Designing a nanobody against a PemK-like, MazF-like toxin

The target is a PemK-like, MazF-like toxin from Sinimarinibacterium, with this sequence: MSAAPAPFPKPAAADVVLCRFPTDLVRPAPGIKDRPAIILKVLDPAPGDASQAFRVVVCYGTSNRARLYPHEFEITRHDHPDEYARAGLSSDTKFSLRQLVTLPYTDEWFALPRHPLFGQTPKLGELHPQSMPRLTTAYRHSGR

The starting nanobody, numbered sequentially along its chain: EVQLVESGGGLVQAGGSLRLSCVASGIDISNTRMAWYRQPPGNERDWVATIFDDKLEYADSVKGRFTVSRDNAKNTLYLQMNSLEPEDTATYYCWDLREIIWGQGTLVTVSS

Co-folded model of the target and the binder:
């Protein structure tokens, strides 16, 4: 029997999660590629939502680092080893503070990491506090 | 408007102590992630300490010497700095995750 999307337990801001980030923000649908994403805010469930899922404002990560714009920042294994490890990243990643989306924290929009050591939630890790100065700079350049 | 205002900086001899305050307005700091950072002259901003709920975390360079705390009734974040060293000289900034903002900073100078 097919059921409504299952909610995950409440996450925290600064969590790094595995996200099916939408490629089309006009008509968003879960993306076909799982991406690391940073939770910037956690919101209460939408009124009337049967799943009672928390909602999260997320920005996506990509390993495509051909360019680094002012609204973006990187975490790399070589230059930021402690930040990379704490975030649970598997590749050098840049994050964009310009493409933010609010998604229900459910198994429709978020994926479980493949390794059983990550547990049964989408969480890969969390941002190291040393990442925050670069995140803040990128946020200031995002037009917010 | 959200504002973070740091105070309590000044000139102190090595081995001394200072207490920094960060008064928040326009935001309730209870149950939000707040932190202290410091920027030594000519350097990048380094993390010092974080408080989130009842969890405290410190950079290795300050563990055992610095204590972060908050007073929710006064909407104020504190940093108690003991056994100060010249390497602690920096502008200290309060930071808030919910609004992703800095305060204006307060200068701490530790003389040898």
């Amino acid at each position: 029997m097919s059921a409504a999307p299952a909610p995950f337990p409440k996450p925290a801001a600064a969590d790094v999660v595995l996200c099916r980030f939408p490629t089309d923000l006009v008509r968003p649908a879960p993306g076909i590629k799982d991406r690391p994403a940073i939770i910037l805010k956690v919101l209460d469930p939408a009124p009337g939502d049967a799943s009672q899922a928390f909602r999260v404002v997320v920005c996506y990560g990509t390993s495509n680092r051909a360019r680094l714009y002012p609204h973006e920042f990187e975490i790399t294994r070589h230059d930021h080893p402690d930040e990379y490890a704490r975030a649970g990243l598997s590749s050098d990643t840049k994050f964009s503070l310009r493409q933010l989306v609010t998604l229900p924290y459910t198994d429709e929009w978020f994926a479980l990491p493949r390794h059983p050591l990550f547990g049964q939630t989408p969480k890969l890790g969390e941002l190291h506090p040393q990442s925050m100065p670069r995140l803040t700079t990128a946020y200031r350049h995002s037009g917010r | 408007e959200v504002q973070l205002v740091e105070s309590g900086g000044g000139l102190v001899q090595a081995g001394g102590s200072l207490r920094l305050s960060c008064v928040a307005s326009g935001i309730d700091i209870s149950n939000t992630r707040m932190a202290w950072y410091r920027q030594p002259p000519g350097n990048e901003r380094d993390w010092v300490a974080t408080i989130f709920d009842d969890k405290l975390e410190y950079a290795d360079s300050v563990k055992g010497r610095f204590t972060v705390s908050r007073d929710n009734a006064k909407n104020t974040l504190y940093l108690q700095m003991n056994s100060l060293e010249p390497e602690d000289t920096a502008t200290y900034y309060c930071w808030d995750l919910r609004e992703i903002i800095w305060g204006q900073g307060t200068l701490v100078t530790v003389s040898s």

All structures and binding outcomes here are computational predictions, and none has been measured.

Problem: The first mutant combines F52W in CDR2 with L97D in CDR3. In the template, meaning the best design so far, Phe52 has no steady target contact and Leu97 rests against the target's Ala13. What do these replacements do?

Solution: Computed binding goes down sharply, and the mutant cannot be placed on the target with confidence. Burying a charged aspartate against alanine may be costly, but the bulkier tryptophan could also be responsible.

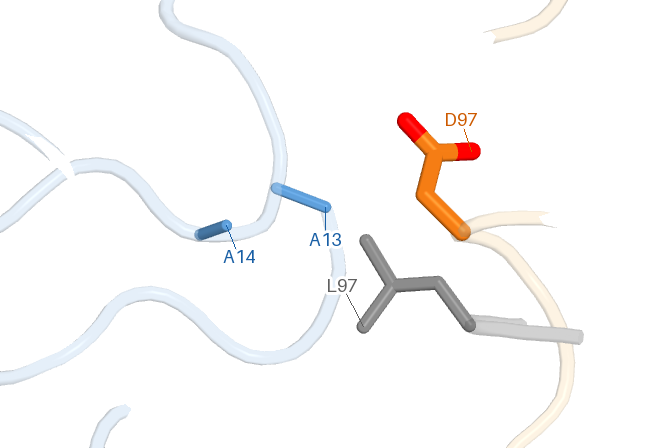
L97D near the target's Ala13 and Ala14, with the old side chain gray, the new one orange and target residues blue. Here and below, any dashes link polar atoms that lie close in one sampled model; some don't hold up in repeat predictions, and the text doesn't count them.

Problem: In CDR3, Trp95 packs against the target's Met132 and hydrogen-bonds to its Thr136, while Arg98 only grazes its Lys41. How does W95L with R98E fare?

Solution: Computed binding holds about level, so the template stays. Leu95 still meets Met132, and Glu98 lies against Ala13. The binder's Tyr37 and Leu97 lose some packing, but its Trp102 gains a hydrogen bond to Thr136, perhaps making up for the one Trp95 supplied.

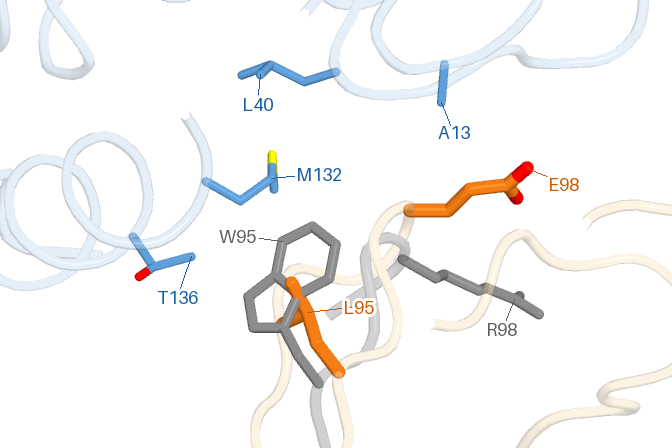
W95L and R98E with the target's Ala13, Leu40, Met132 and Thr136.

Problem: Thr50 in CDR2 just brushes the target's Pro129, as Arg98 does its Lys41. What follows from T50I and R98N?

Solution: There is no real change in computed binding, and neither replacement is kept. Ile50 now packs against Pro129, while Asn98 remains at the fringe. The added nonpolar contact seems to offer little in this pairing.

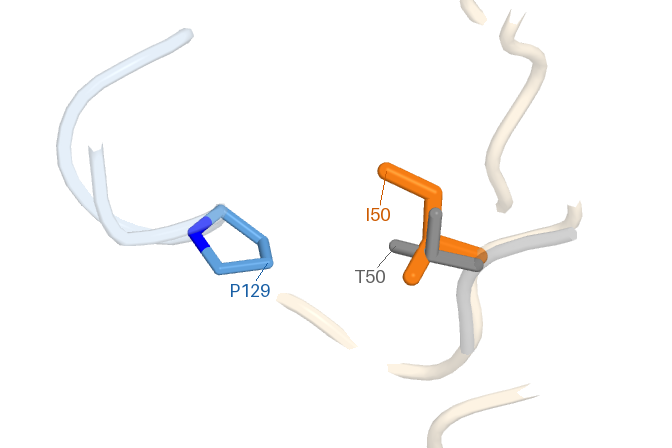
T50I beside the target's Pro129.

Problem: Ile101 in CDR3 makes only glancing contact with the target's Arg140. What happens with I101A?

Solution: Computed binding goes down a long way. Ala101 has no steady contact, the binder's Trp95 loses its hydrogen bond to Thr136, and its Ile100 leaves Leu135. A new salt bridge from the binder's Arg33 to the target's Glu126 does not compensate. Ile101 may support the loop shape that positions its neighbors.

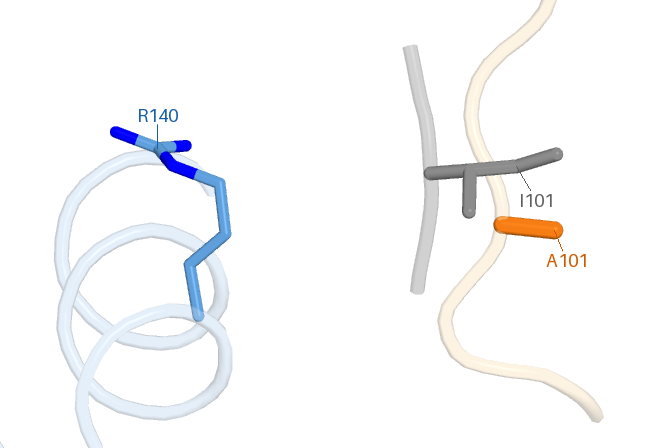
I101A beside the target's Arg140.

Problem: Arg33 in CDR1 sits close to the target's Arg86, another positive charge. What is the effect of R33A?

Solution: Down goes computed binding, by a wide margin, and no reliable binding arrangement emerges. Arg33 apparently contributes something that outweighs any repulsion, although its starting contacts do not reveal what.

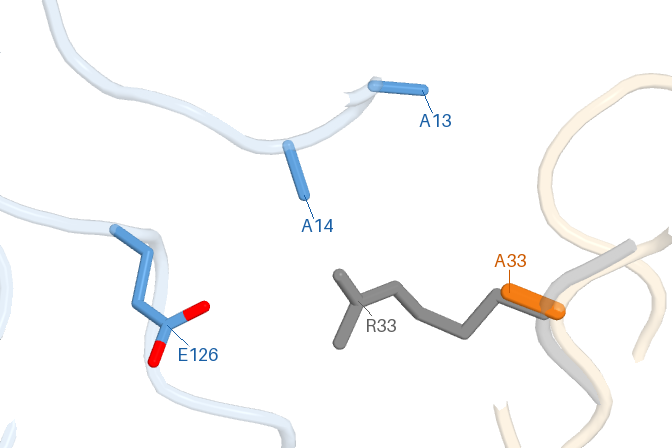
R33A laid onto the template's pose, with the target's Ala13, Ala14 and Glu126.

Problem: R33K keeps a positive charge at the position near the target's Arg86, and F52L shrinks a CDR2 residue with no steady partner. How does this mutant compare?

Solution: Its computed binding goes down steeply. Lys33 scarcely reaches the target's Glu126, Leu52 finds no partner, and the binder's Tyr37, Trp95 and Leu97 each lose a contact. Lysine may be a poor substitute for arginine's flat, hydrogen-bonding tip, though F52L clouds that reading.

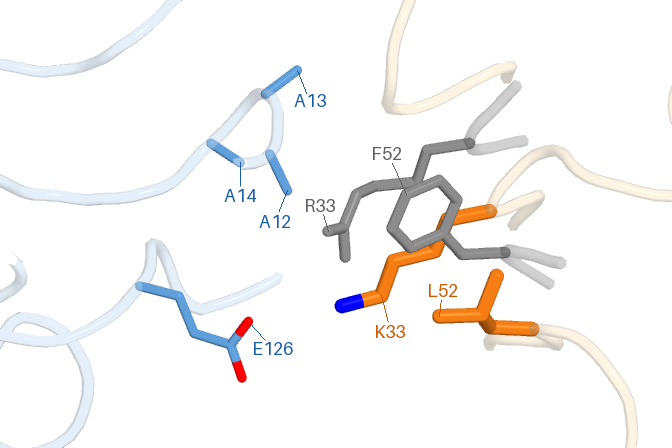
R33K and F52L with the target's Ala12, Ala13, Ala14 and Glu126.

Problem: R33S puts a small polar residue in place of the arginine near the target's Arg86. I101R puts arginine where isoleucine skims the target's Arg140. What results?

Solution: Computed binding again goes far down, leaving the mutant's position on the target uncertain. Both binder positions were sensitive to alanine individually, so either replacement could account for this.

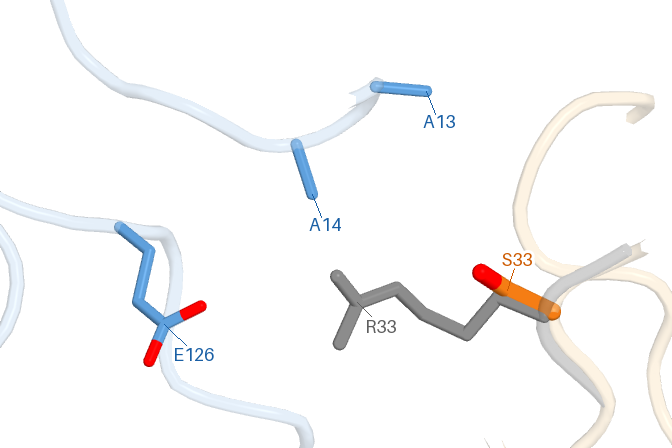
R33S laid onto the template's pose, with the target's Ala13, Ala14 and Glu126.

Problem: Ile100 in CDR3 lies against Leu135, Thr136 and Tyr139 on a target helix, and its backbone hydrogen-bonds to the target's Arg140. What does I100A do?

Solution: It sends computed binding down heavily. Ala100 holds no steady contact, and the binder also loses Tyr37's packing against Met132 and Trp95's hydrogen bond to Thr136. Isoleucine probably anchors the loop on a largely nonpolar patch that alanine cannot reach.

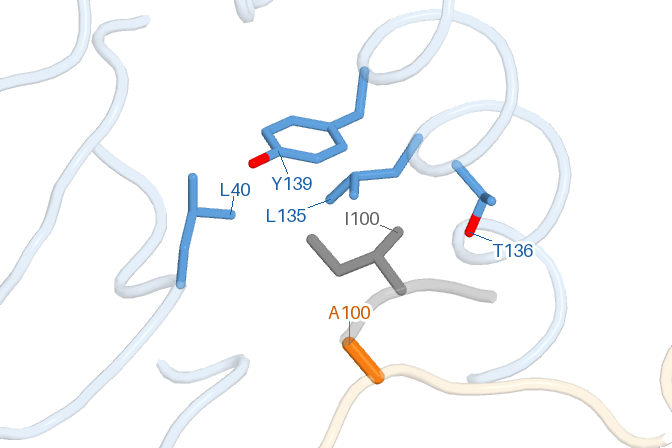
I100A with the target's Leu40, Leu135, Thr136 and Tyr139.

Problem: I100V keeps a branched, nonpolar side chain at the position facing the target's Leu135, Thr136 and Tyr139, but is one carbon shorter. How does it fare?

Solution: Here too, computed binding goes down greatly. Val100 only grazes Thr136, and the binder's Tyr37, Trp95 and Leu97 lose contacts. Together with the alanine mutant, this suggests that the patch needs isoleucine's full reach.

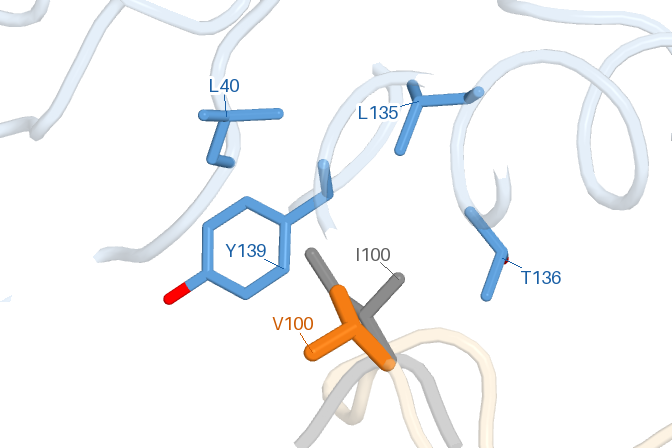
I100V with the target's Leu40, Leu135, Thr136 and Tyr139.

Problem: Neither Asn31 in CDR1 nor Asp54 in CDR2 touches the target steadily. What comes of N31G with D54E?

Solution: Computed binding goes up, and this mutant becomes the template, carrying both replacements forward. Neither new residue makes a steady contact, but the binder's Arg33 is no longer close to the target's Arg86. Glycine's flexibility might let CDR1 settle differently and ease that repulsion, yet the effects of the two replacements cannot be separated.

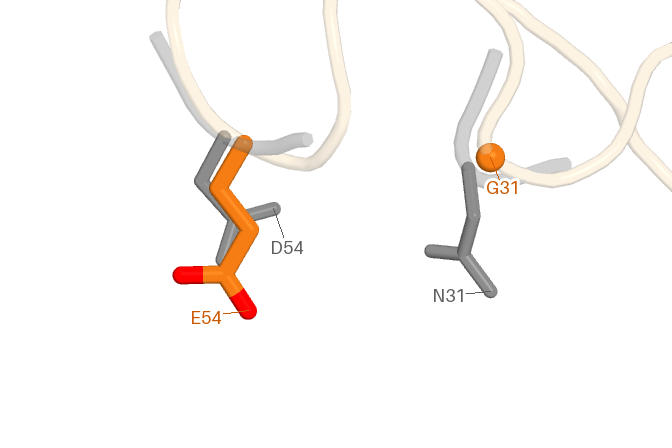
N31G and D54E, with no target residue close enough to be drawn.

Problem: Thr50 and Arg98 still touch the target's Pro129 and Lys41 only lightly. What happens when T50F and R98W place aromatic rings there?

Solution: Computed binding goes down, and the template is unchanged. Phe50 packs against Pro129 and Trp98 against Lys41, so the added contacts do not explain the loss. One or both rings may be too bulky for the rest of the interface to sit comfortably.

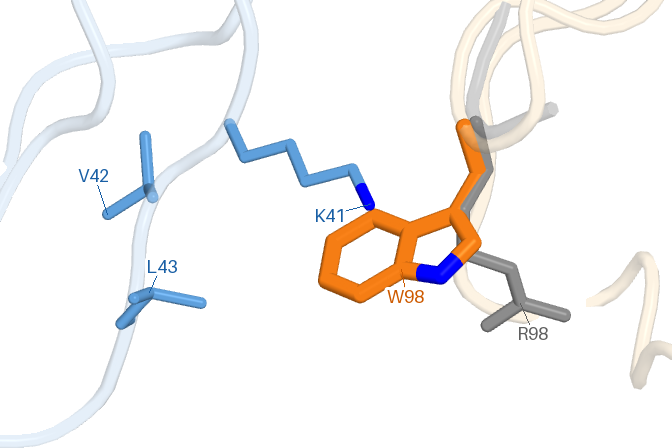
R98W with the target's Lys41, Val42 and Leu43.

Problem: In the current template, Phe52 rests on the target's Ala12, and Thr50 brushes its Pro129. What do T50Y and F52Y do to this part of CDR2?

Solution: They take computed binding down sharply. Tyr50 packs against Pro129, but Tyr52 loses Ala12. The binder's Arg33 gains salt bridges to the target's Asp15 and Glu126, and its Leu97 reaches Ala14, without rescuing the mutant. A large ring at 50 may shift the fit, or the hydroxyl at 52 may suit a nonpolar spot poorly.

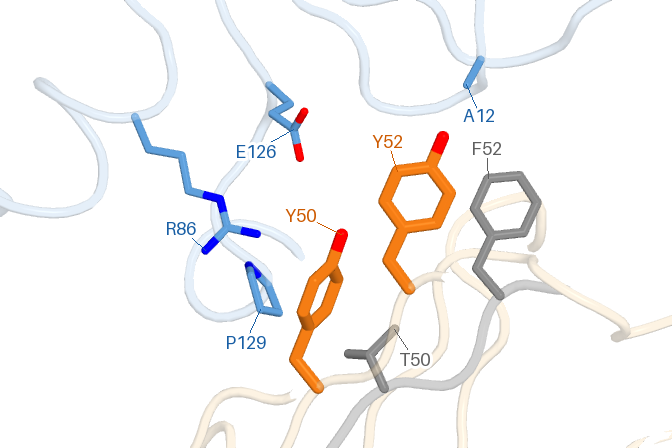
T50Y and F52Y with the target's Ala12, Arg86, Glu126 and Pro129.

Problem: Leu97 in CDR3 packs against the target's Ala13. What is the effect of L97M, which supplies a longer, unbranched side chain?

Solution: Computed binding goes up, and Met97 joins the template. It keeps the contact with Ala13 and extends to the target's Ala14, Leu40 and Met132, while the binder's Arg33 gains packing against Ala14. Flexible methionine probably fills a nonpolar hollow that leucine only borders, which would also fit the earlier result for the mutant carrying aspartate here.

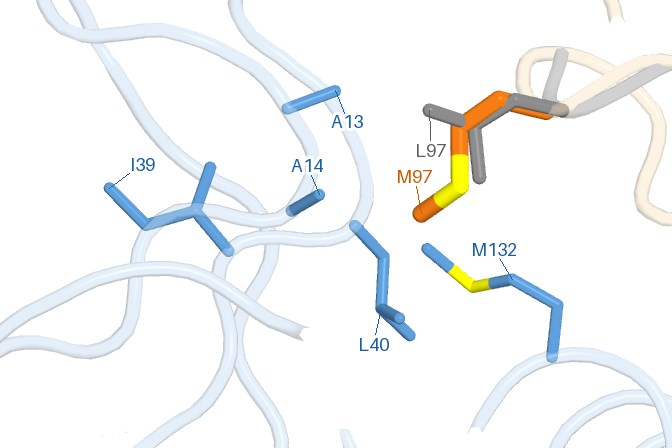
L97M with the target's Ala13, Ala14, Ile39, Leu40 and Met132.

Problem: Arg98 remains in marginal contact with the target's Lys41. What does removing its positive charge with R98Q do?

Solution: Computed binding stays much the same, and the template keeps arginine. Gln98 is just as peripheral. Since the mutants carrying glutamate or asparagine here were also level, charge seems to matter little at this position.

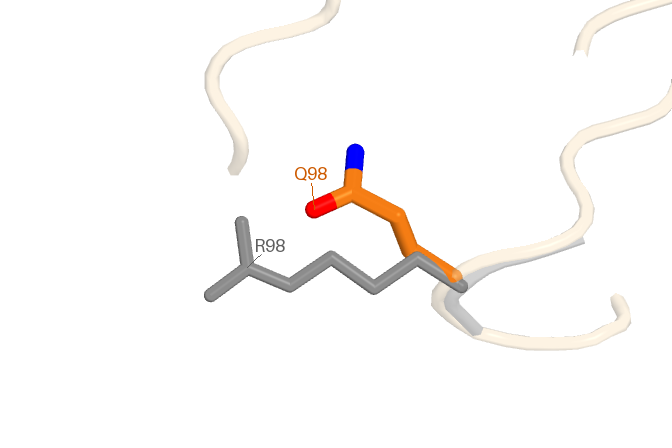
R98Q, with no target residue close enough to be drawn.

Problem: Arg33 now hydrogen-bonds to the backbone of the target's Ala13 and lies against its Ala14, while Phe52 rests on its Ala12. How do R33L and F52L fare together?

Solution: Computed binding goes down drastically, with no dependable placement on the target. Leucine's side chain cannot make Arg33's hydrogen bond, a plausible cause that fits every replacement tried at 33. Losing the ring at 52 may contribute too.

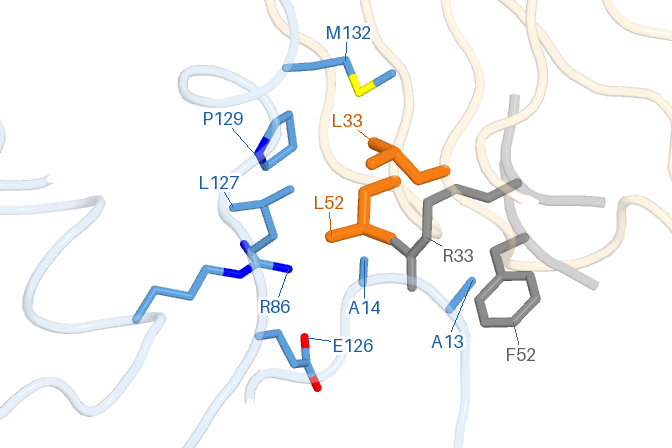
R33L and F52L with the target's Ala13, Ala14, Arg86, Glu126, Leu127, Pro129 and Met132.

The best design overall carries N31G, D54E and L97M. Its computed binding is far above that of the starting nanobody, and its interface is predicted with confidence.

The final sequence: EVQLVESGGGLVQAGGSLRLSCVASGIDISGTRMAWYRQPPGNERDWVATIFDEKLEYADSVKGRFTVSRDNAKNTLYLQMNSLEPEDTATYYCWDMREIIWGQGTLVTVSS

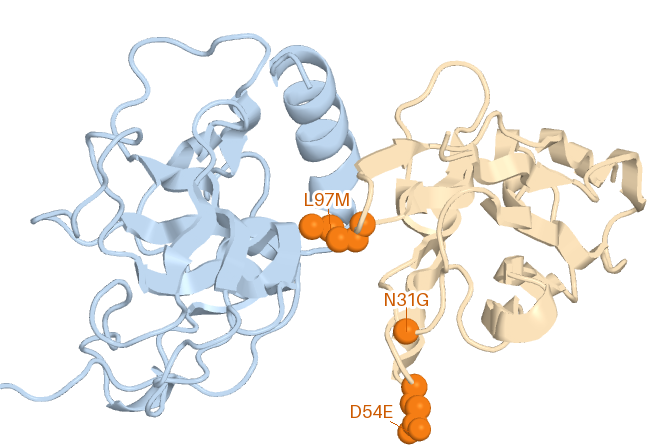
The whole final complex, with the target pale blue, the binder pale orange and the side chains that differ from the start as orange spheres.

For this target, the predictions favor broad nonpolar coverage of the helical stretch from Pro129 to Tyr139. The binder's framework residues Tyr37, Arg45, Trp47 and Trp102 supply much of it, with hydrogen bonds to the target's Pro129 and Gln130, while the binder's Glu57 forms a salt bridge with Arg86. None of these positions was varied. In CDR3, the predictions favor a full isoleucine at 100 against Leu135, Thr136 and Tyr139, another at 101 as likely support, and methionine at 97 reaching Ala13, Ala14, Leu40 and Met132. Position 95 covers Met132 with tryptophan, though leucine was tolerated alongside R98E.

In the other loops, the predictions favor arginine at 33 beside the target's Ala13 and Ala14, along with the Gly31 and Glu54 pair. Phenylalanine at 52 is the cautious choice, since it was never replaced alone, while position 98 accepts several polar residues. The changes to avoid are shortening Ile100 or Ile101 and replacing Arg33, and, less certainly, putting a charge at 97 or large rings at 50 and 98.